# Side-chain replacements in a nanobody against a Rhodococcus ATP-binding protein

The target, an ATP-binding protein from Rhodococcus or one domain of it: MANTASIDSALERTHPVVELRVRAEPGQLPVLRAVAAAIALQQGFDLDAVADVKLAIDEAGTRLITRAPQGATLSCRFQAMPPALRISASAPTVDGGLTADSRTFGWHVLNALADSVEVNVDESDEGSVTTIDVSLTDSSAVL

The starting nanobody: EVQLVESGGGLVQAGGSLRLSCVASGITISGSLMAWYRQPPGNERDWVATIYKEKLKYADSVKGRFTVSRDNAKNTLYLQMNSLEPEDTATYYCWDYFEDIWGQGTLVTVSS

The site was largely helical. It included the target's acidic D48, D52 and E59, hydrophobic L55, V109, A112 and L113, and polar H108 and N111, with R103 in a loop.

Every structure, gain, loss and neutral effect described here was estimated by computation, not measured. Residues are numbered sequentially along each chain, without an antibody numbering scheme. All replacements were in the nanobody, whose starting sequence had no reliably predicted binding mode and served as the first lead.

## L to I at position 33, Y to G at position 52

The I33/G52 mutant was predicted to be a looser binder than the current lead. It moved a side-chain branch in CDR1 and removed an aromatic ring from CDR2. Neither design could be placed reliably, so no contact explained the decline.

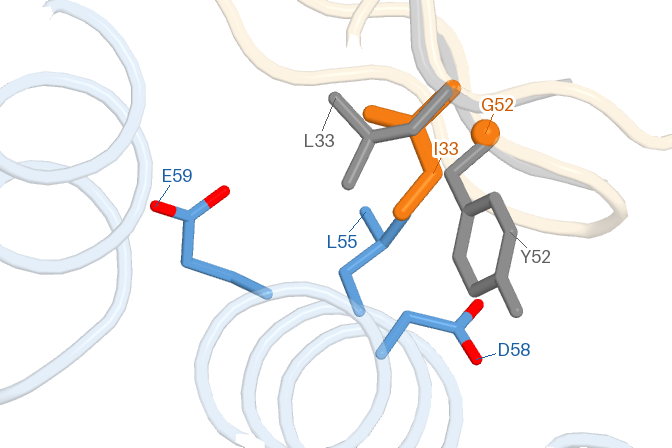
Overlay of L33 to I and Y52 to G near target L55, D58 and E59, with old side chains gray, new ones orange and target residues blue. Dashes in these pictures mark polar contacts in a single prediction; the description keeps to bonds found in a majority of the models.

## L to N at position 33, K to P at position 55

Our calculations indicated that these replacements disfavored complex formation. Asparagine made a hydrophobic CDR1 position polar, while proline removed a charge and restricted the CDR2 backbone. Without a trustworthy complex, the cause stayed open.

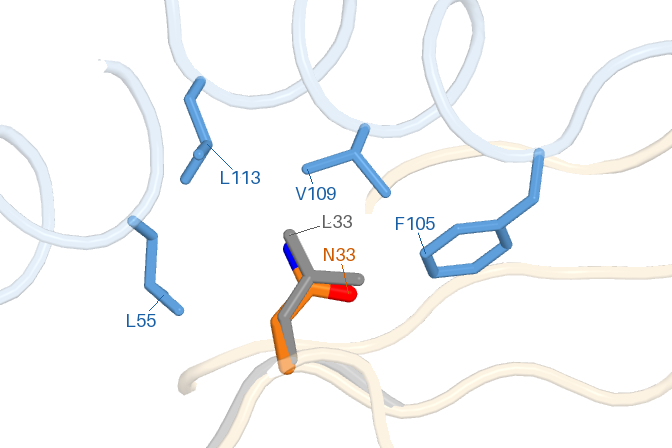
Overlay of L33 to N near target L55, F105, V109 and L113.

## Y to N at position 97, F to V at position 98

In our computational screen, this pair was predicted to weaken binding. Losing two CDR3 rings may have reduced the surface available for packing, although the binding geometry remained uncertain.

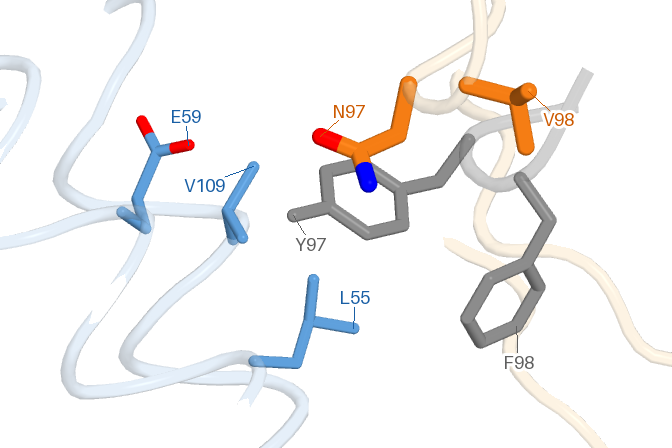
Y97 to N and F98 to V, with target L55, E59 and V109.

## Y to V at position 52, K to R at position 55

These CDR2 replacements appeared to impair modelled binding. Valine lacked tyrosine's ring and hydroxyl, while arginine kept lysine's charge. There were no dependable contacts to account for the loss.

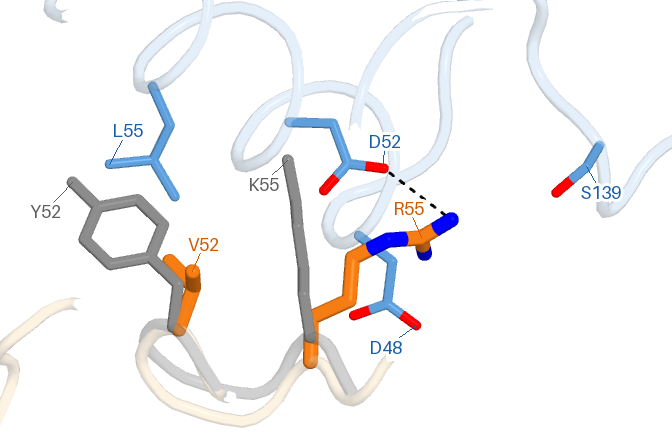
Overlay of Y52 to V and K55 to R near target D48, D52, L55 and S139.

## L to R at position 33, F to A at position 98

According to the prediction, the R33/A98 mutant bound worse than the current lead. CDR1 and CDR3 each gave up a large hydrophobic side chain, a possible cost that the uncertain structures could not confirm.

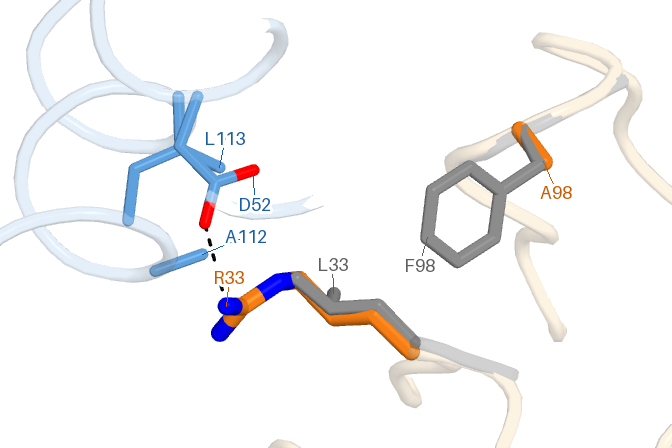
Overlay of L33 to R and F98 to A near target D52, A112 and L113.

## K to R at position 53, Y to K at position 97

This mutant was computed to be about as effective a binder as the current lead. It kept a positive charge in CDR2 and added one in CDR3, but still found no clear position on the target. The starting sequence remained the lead.

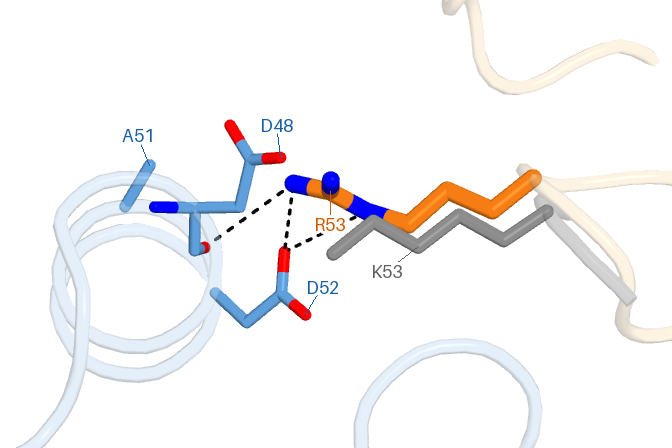
K53 to R, with target D48, A51 and D52.

## G to N at position 31, K to F at position 57

The N31/F57 mutant was predicted to be a far tighter binder than the current lead, and a well-defined complex emerged. In CDR2, F57 rested against target N111 and A112, whereas N31 in CDR1 made no lasting contact.

A nonpolar side chain plausibly suited the methyl group of target A112 better than lysine did, though replacing a flexible glycine could also have steadied CDR1. Neither was tested alone, and both were carried forward.

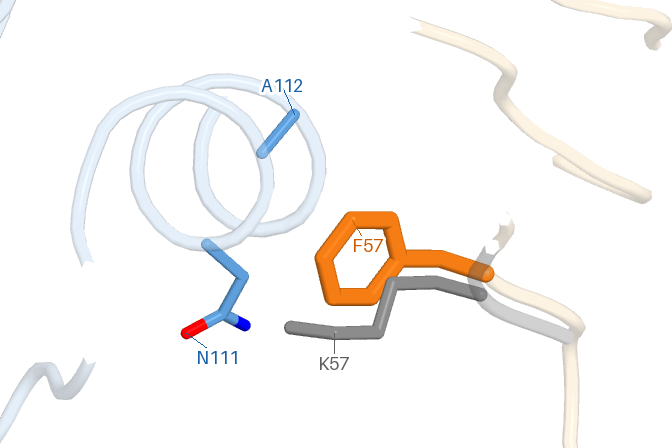
K57 to F, with target N111 and A112.

## Y to F at position 52, K to R at position 53

Our calculations indicated that this pair strongly disfavored complex formation. In the lead's CDR2, Y52 hydrogen-bonded to target D52 and lay against D52, A112 and L113, while K53 formed a salt bridge with the same aspartate. The mutant could no longer be placed reliably.

Phenylalanine lacked the hydrogen-bonding hydroxyl, and arginine presented its charge with a different shape and reach. Either conservative change might have upset recognition of target D52.

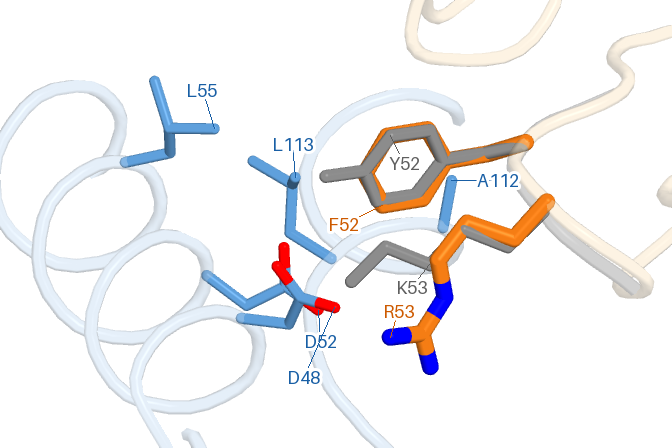
Overlay of Y52 to F and K53 to R near target D48, D52, L55, A112 and L113.

## S to A at position 30, F to L at position 57

In our screen, these replacements were predicted to strengthen binding greatly. Position 30 in CDR1 had no persistent contact before or after. L57 kept phenylalanine's contacts with target N111 and A112 and also reached H108, while the nanobody's K55 gained packing against target A112.

The smaller, branched leucine may have let CDR2 settle closer to the helix, though an indirect contribution from A30 was not excluded. Both joined N31 in the new lead.

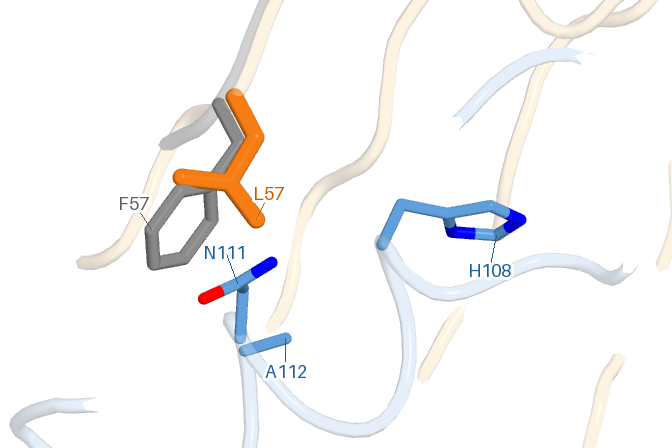
F57 to L, with target H108, N111 and A112.

## L to S at position 33, T to I at position 50

This pair appeared to impair modelled binding severely, leaving no dependable complex. In the lead, L33 covered target V109, A112 and L113, and T50 in CDR2 hydrogen-bonded to target H108. Serine was probably too small and polar for that hydrophobic patch, and isoleucine had no hydroxyl to offer the histidine. Either loss could have mattered.

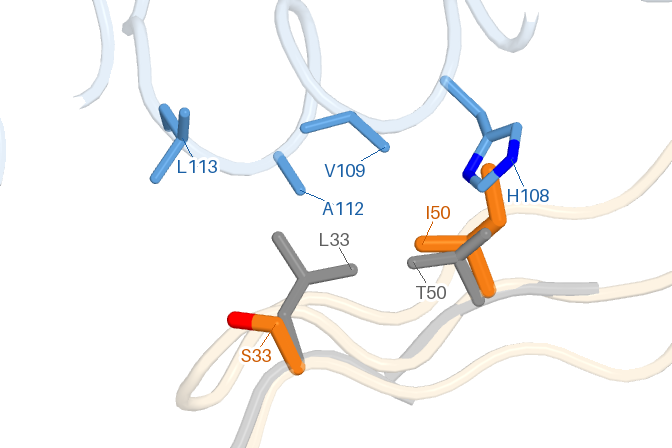
Overlay of L33 to S and T50 to I near target H108, V109, A112 and L113.

## K to R at position 53, F to W at position 98

According to the prediction, the R53/W98 mutant bound far worse than the current lead. K53 had paired with target D52 and F98 had leaned on target L55, but the mutant's placement was uncertain. Both replacements added bulk while preserving general chemistry, which suggested limited room at one or both positions.

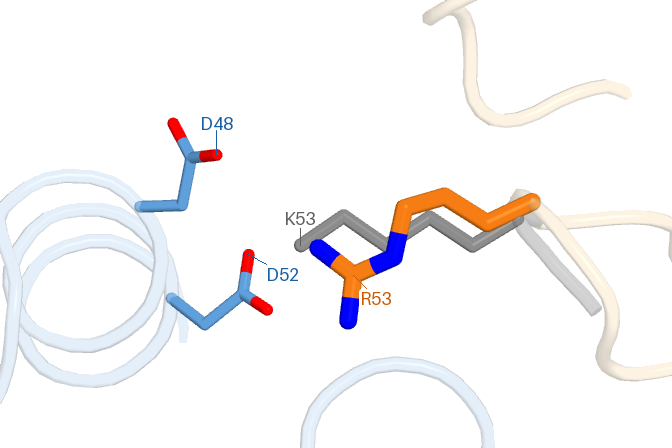
Overlay of K53 to R near target D48 and D52.

## A to V at position 35, Y to I at position 97

This mutant was computed to be a much weaker binder than the current lead. A35 in CDR1 had just grazed target H108, and V35 held no steady contact. Y97 had hydrogen-bonded to target E59 and touched V109, whereas I97 met target F105 instead.

Elsewhere, nanobody E44 gained a salt bridge to target R103, and nanobody W47 and W95 gained packing with target W107 and F105, respectively. Meanwhile, L33 lost target L113, and both T50 and L57 lost target H108. The nanobody seemed to have shifted, and its new contacts apparently did not repay the losses.

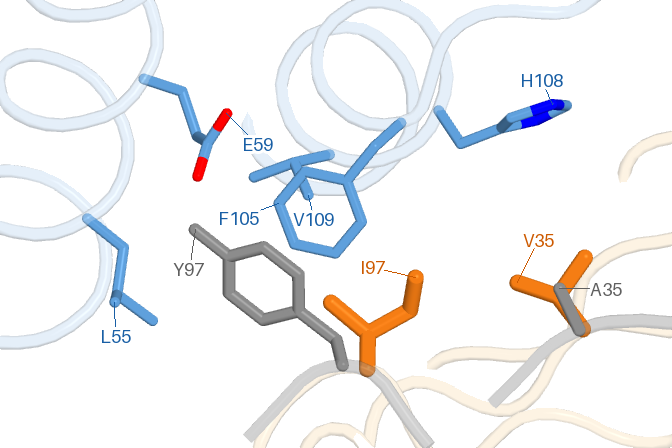
A35 to V and Y97 to I, with target L55, E59, F105, H108 and V109.

## A to S at position 30, E to R at position 54

The S30/R54 mutant was predicted to be about as tight a binder as the current lead, which was retained. Neither position engaged the target consistently, before or after. That probably explained why restoring the CDR1 serine and even reversing a CDR2 charge were tolerated together.

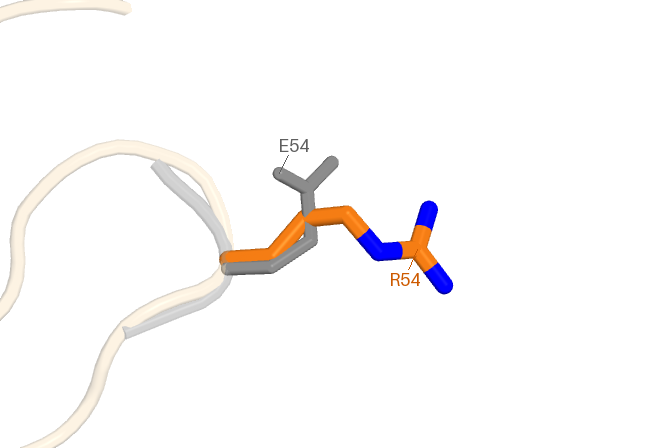
E54 to R, with no target residue near enough to draw.

## L to V at position 33, A to V at position 35

Our calculations indicated that these CDR1 replacements strongly disfavored complex formation, and no reliable arrangement remained. V33 may have been too short to span target V109, A112 and L113 as leucine had. Alternatively, V35 may have crowded the spot where alanine brushed target H108. Both mutants carrying V35 fared badly, but neither isolated it.

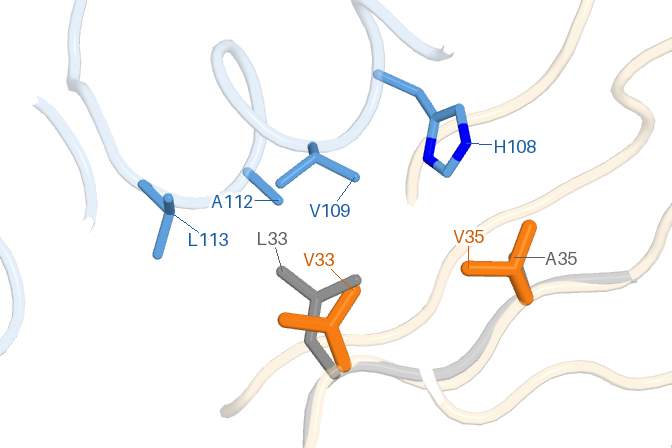
Overlay of L33 to V and A35 to V near target H108, V109, A112 and L113.

## L to R at position 57, Y to R at position 97

In our screen, the two arginines were predicted to weaken binding greatly. L57 had fitted against target H108, N111 and A112, and Y97 had engaged target E59 and V109. Arginine might in principle have paired with that glutamate, but no convincing complex formed. Long, charged side chains were probably poor substitutes for the packing at one or both positions.

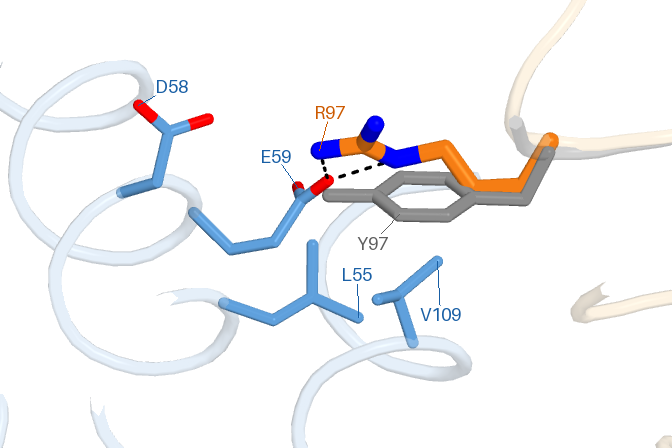
Y97 to R, with target L55, D58, E59 and V109.

## T to N at position 28, L to N at position 57

These replacements appeared to impair modelled binding sharply. Position 28 in CDR1 had no stable contact in either form. N57 traded leucine's packing against target H108, N111 and A112 for a hydrogen bond to the N111 backbone.

Nanobody L33 also lost target V109, and framework Y37 lost its hydrogen bond and packing with target H108. The new polar contact seemingly could not compensate for a looser fit along the helix, although N28 may have contributed indirectly.

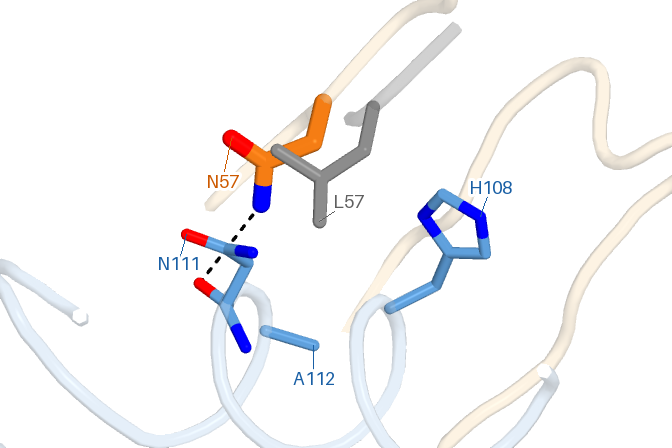
L57 to N, with target H108, N111 and A112.

## Y to F at position 97, F to I at position 98

According to the prediction, the F97/I98 mutant bound far worse than the current lead. F97 still touched target V109 and added L55, but lost the hydrogen bond to target E59. I98 met target L55, as phenylalanine had. The missing hydroxyl was a plausible cause, though its effect could not be separated from the loss of the ring at position 98.

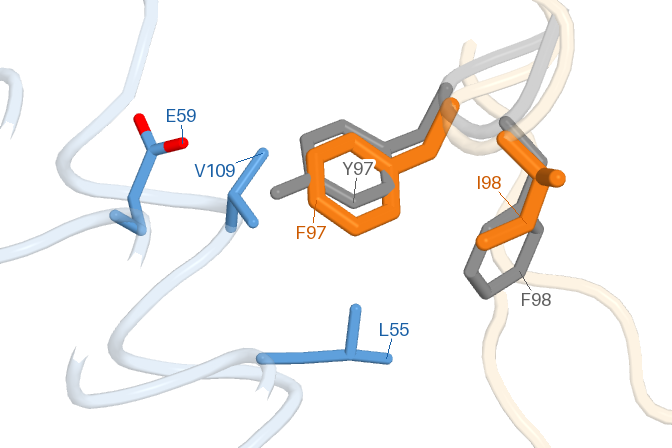
Y97 to F and F98 to I, with target L55, E59 and V109.

## The best design and what this target wanted

The best design overall: EVQLVESGGGLVQAGGSLRLSCVASGITIANSLMAWYRQPPGNERDWVATIYKEKLLYADSVKGRFTVSRDNAKNTLYLQMNSLEPEDTATYYCWDYFEDIWGQGTLVTVSS

It carried S to A at position 30, G to N at position 31 and K to L at position 57. It was predicted to bind far better than the start, with a confidently modelled interface.

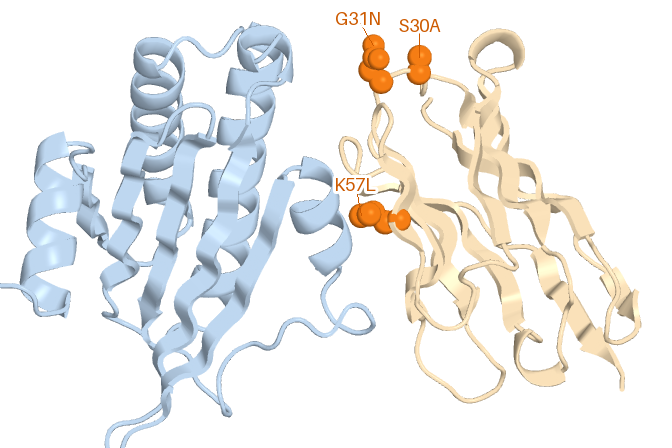
The whole final complex, with the target pale blue, the nanobody pale orange and side chains that differ from the start as orange spheres.

The predictions favored hydrophobic cover for the target helix from H108 to L113. Leucine at nanobody position 33 spanned target V109, A112 and L113, leucine at 57 met target H108, N111 and A112, and W95 lay against target H108 and V109. Nearby, the ring of F98 covered target L55.

They also favored well-placed polar partners. Nanobody Y37, W47 and T50 hydrogen-bonded to target H108, the Y52 and K53 pair held target D52, and Y97 reached target E59. K55 hydrogen-bonded to the target backbone at N111 and A114, and framework D46 formed a salt bridge with target R103.

Because replacements came in pairs, rules for single positions remained inferences. The predictions argued against polar or charged residues at 33 and 57, a shorter side chain at 33, extra bulk at 35, removal of the hydroxyls at 50, 52 and 97, and exchanging the phenylalanine at 98. They also gave no reason to trade lysine for arginine at 53. Variation looked safest at positions such as 30 and 54, which did not engage the target.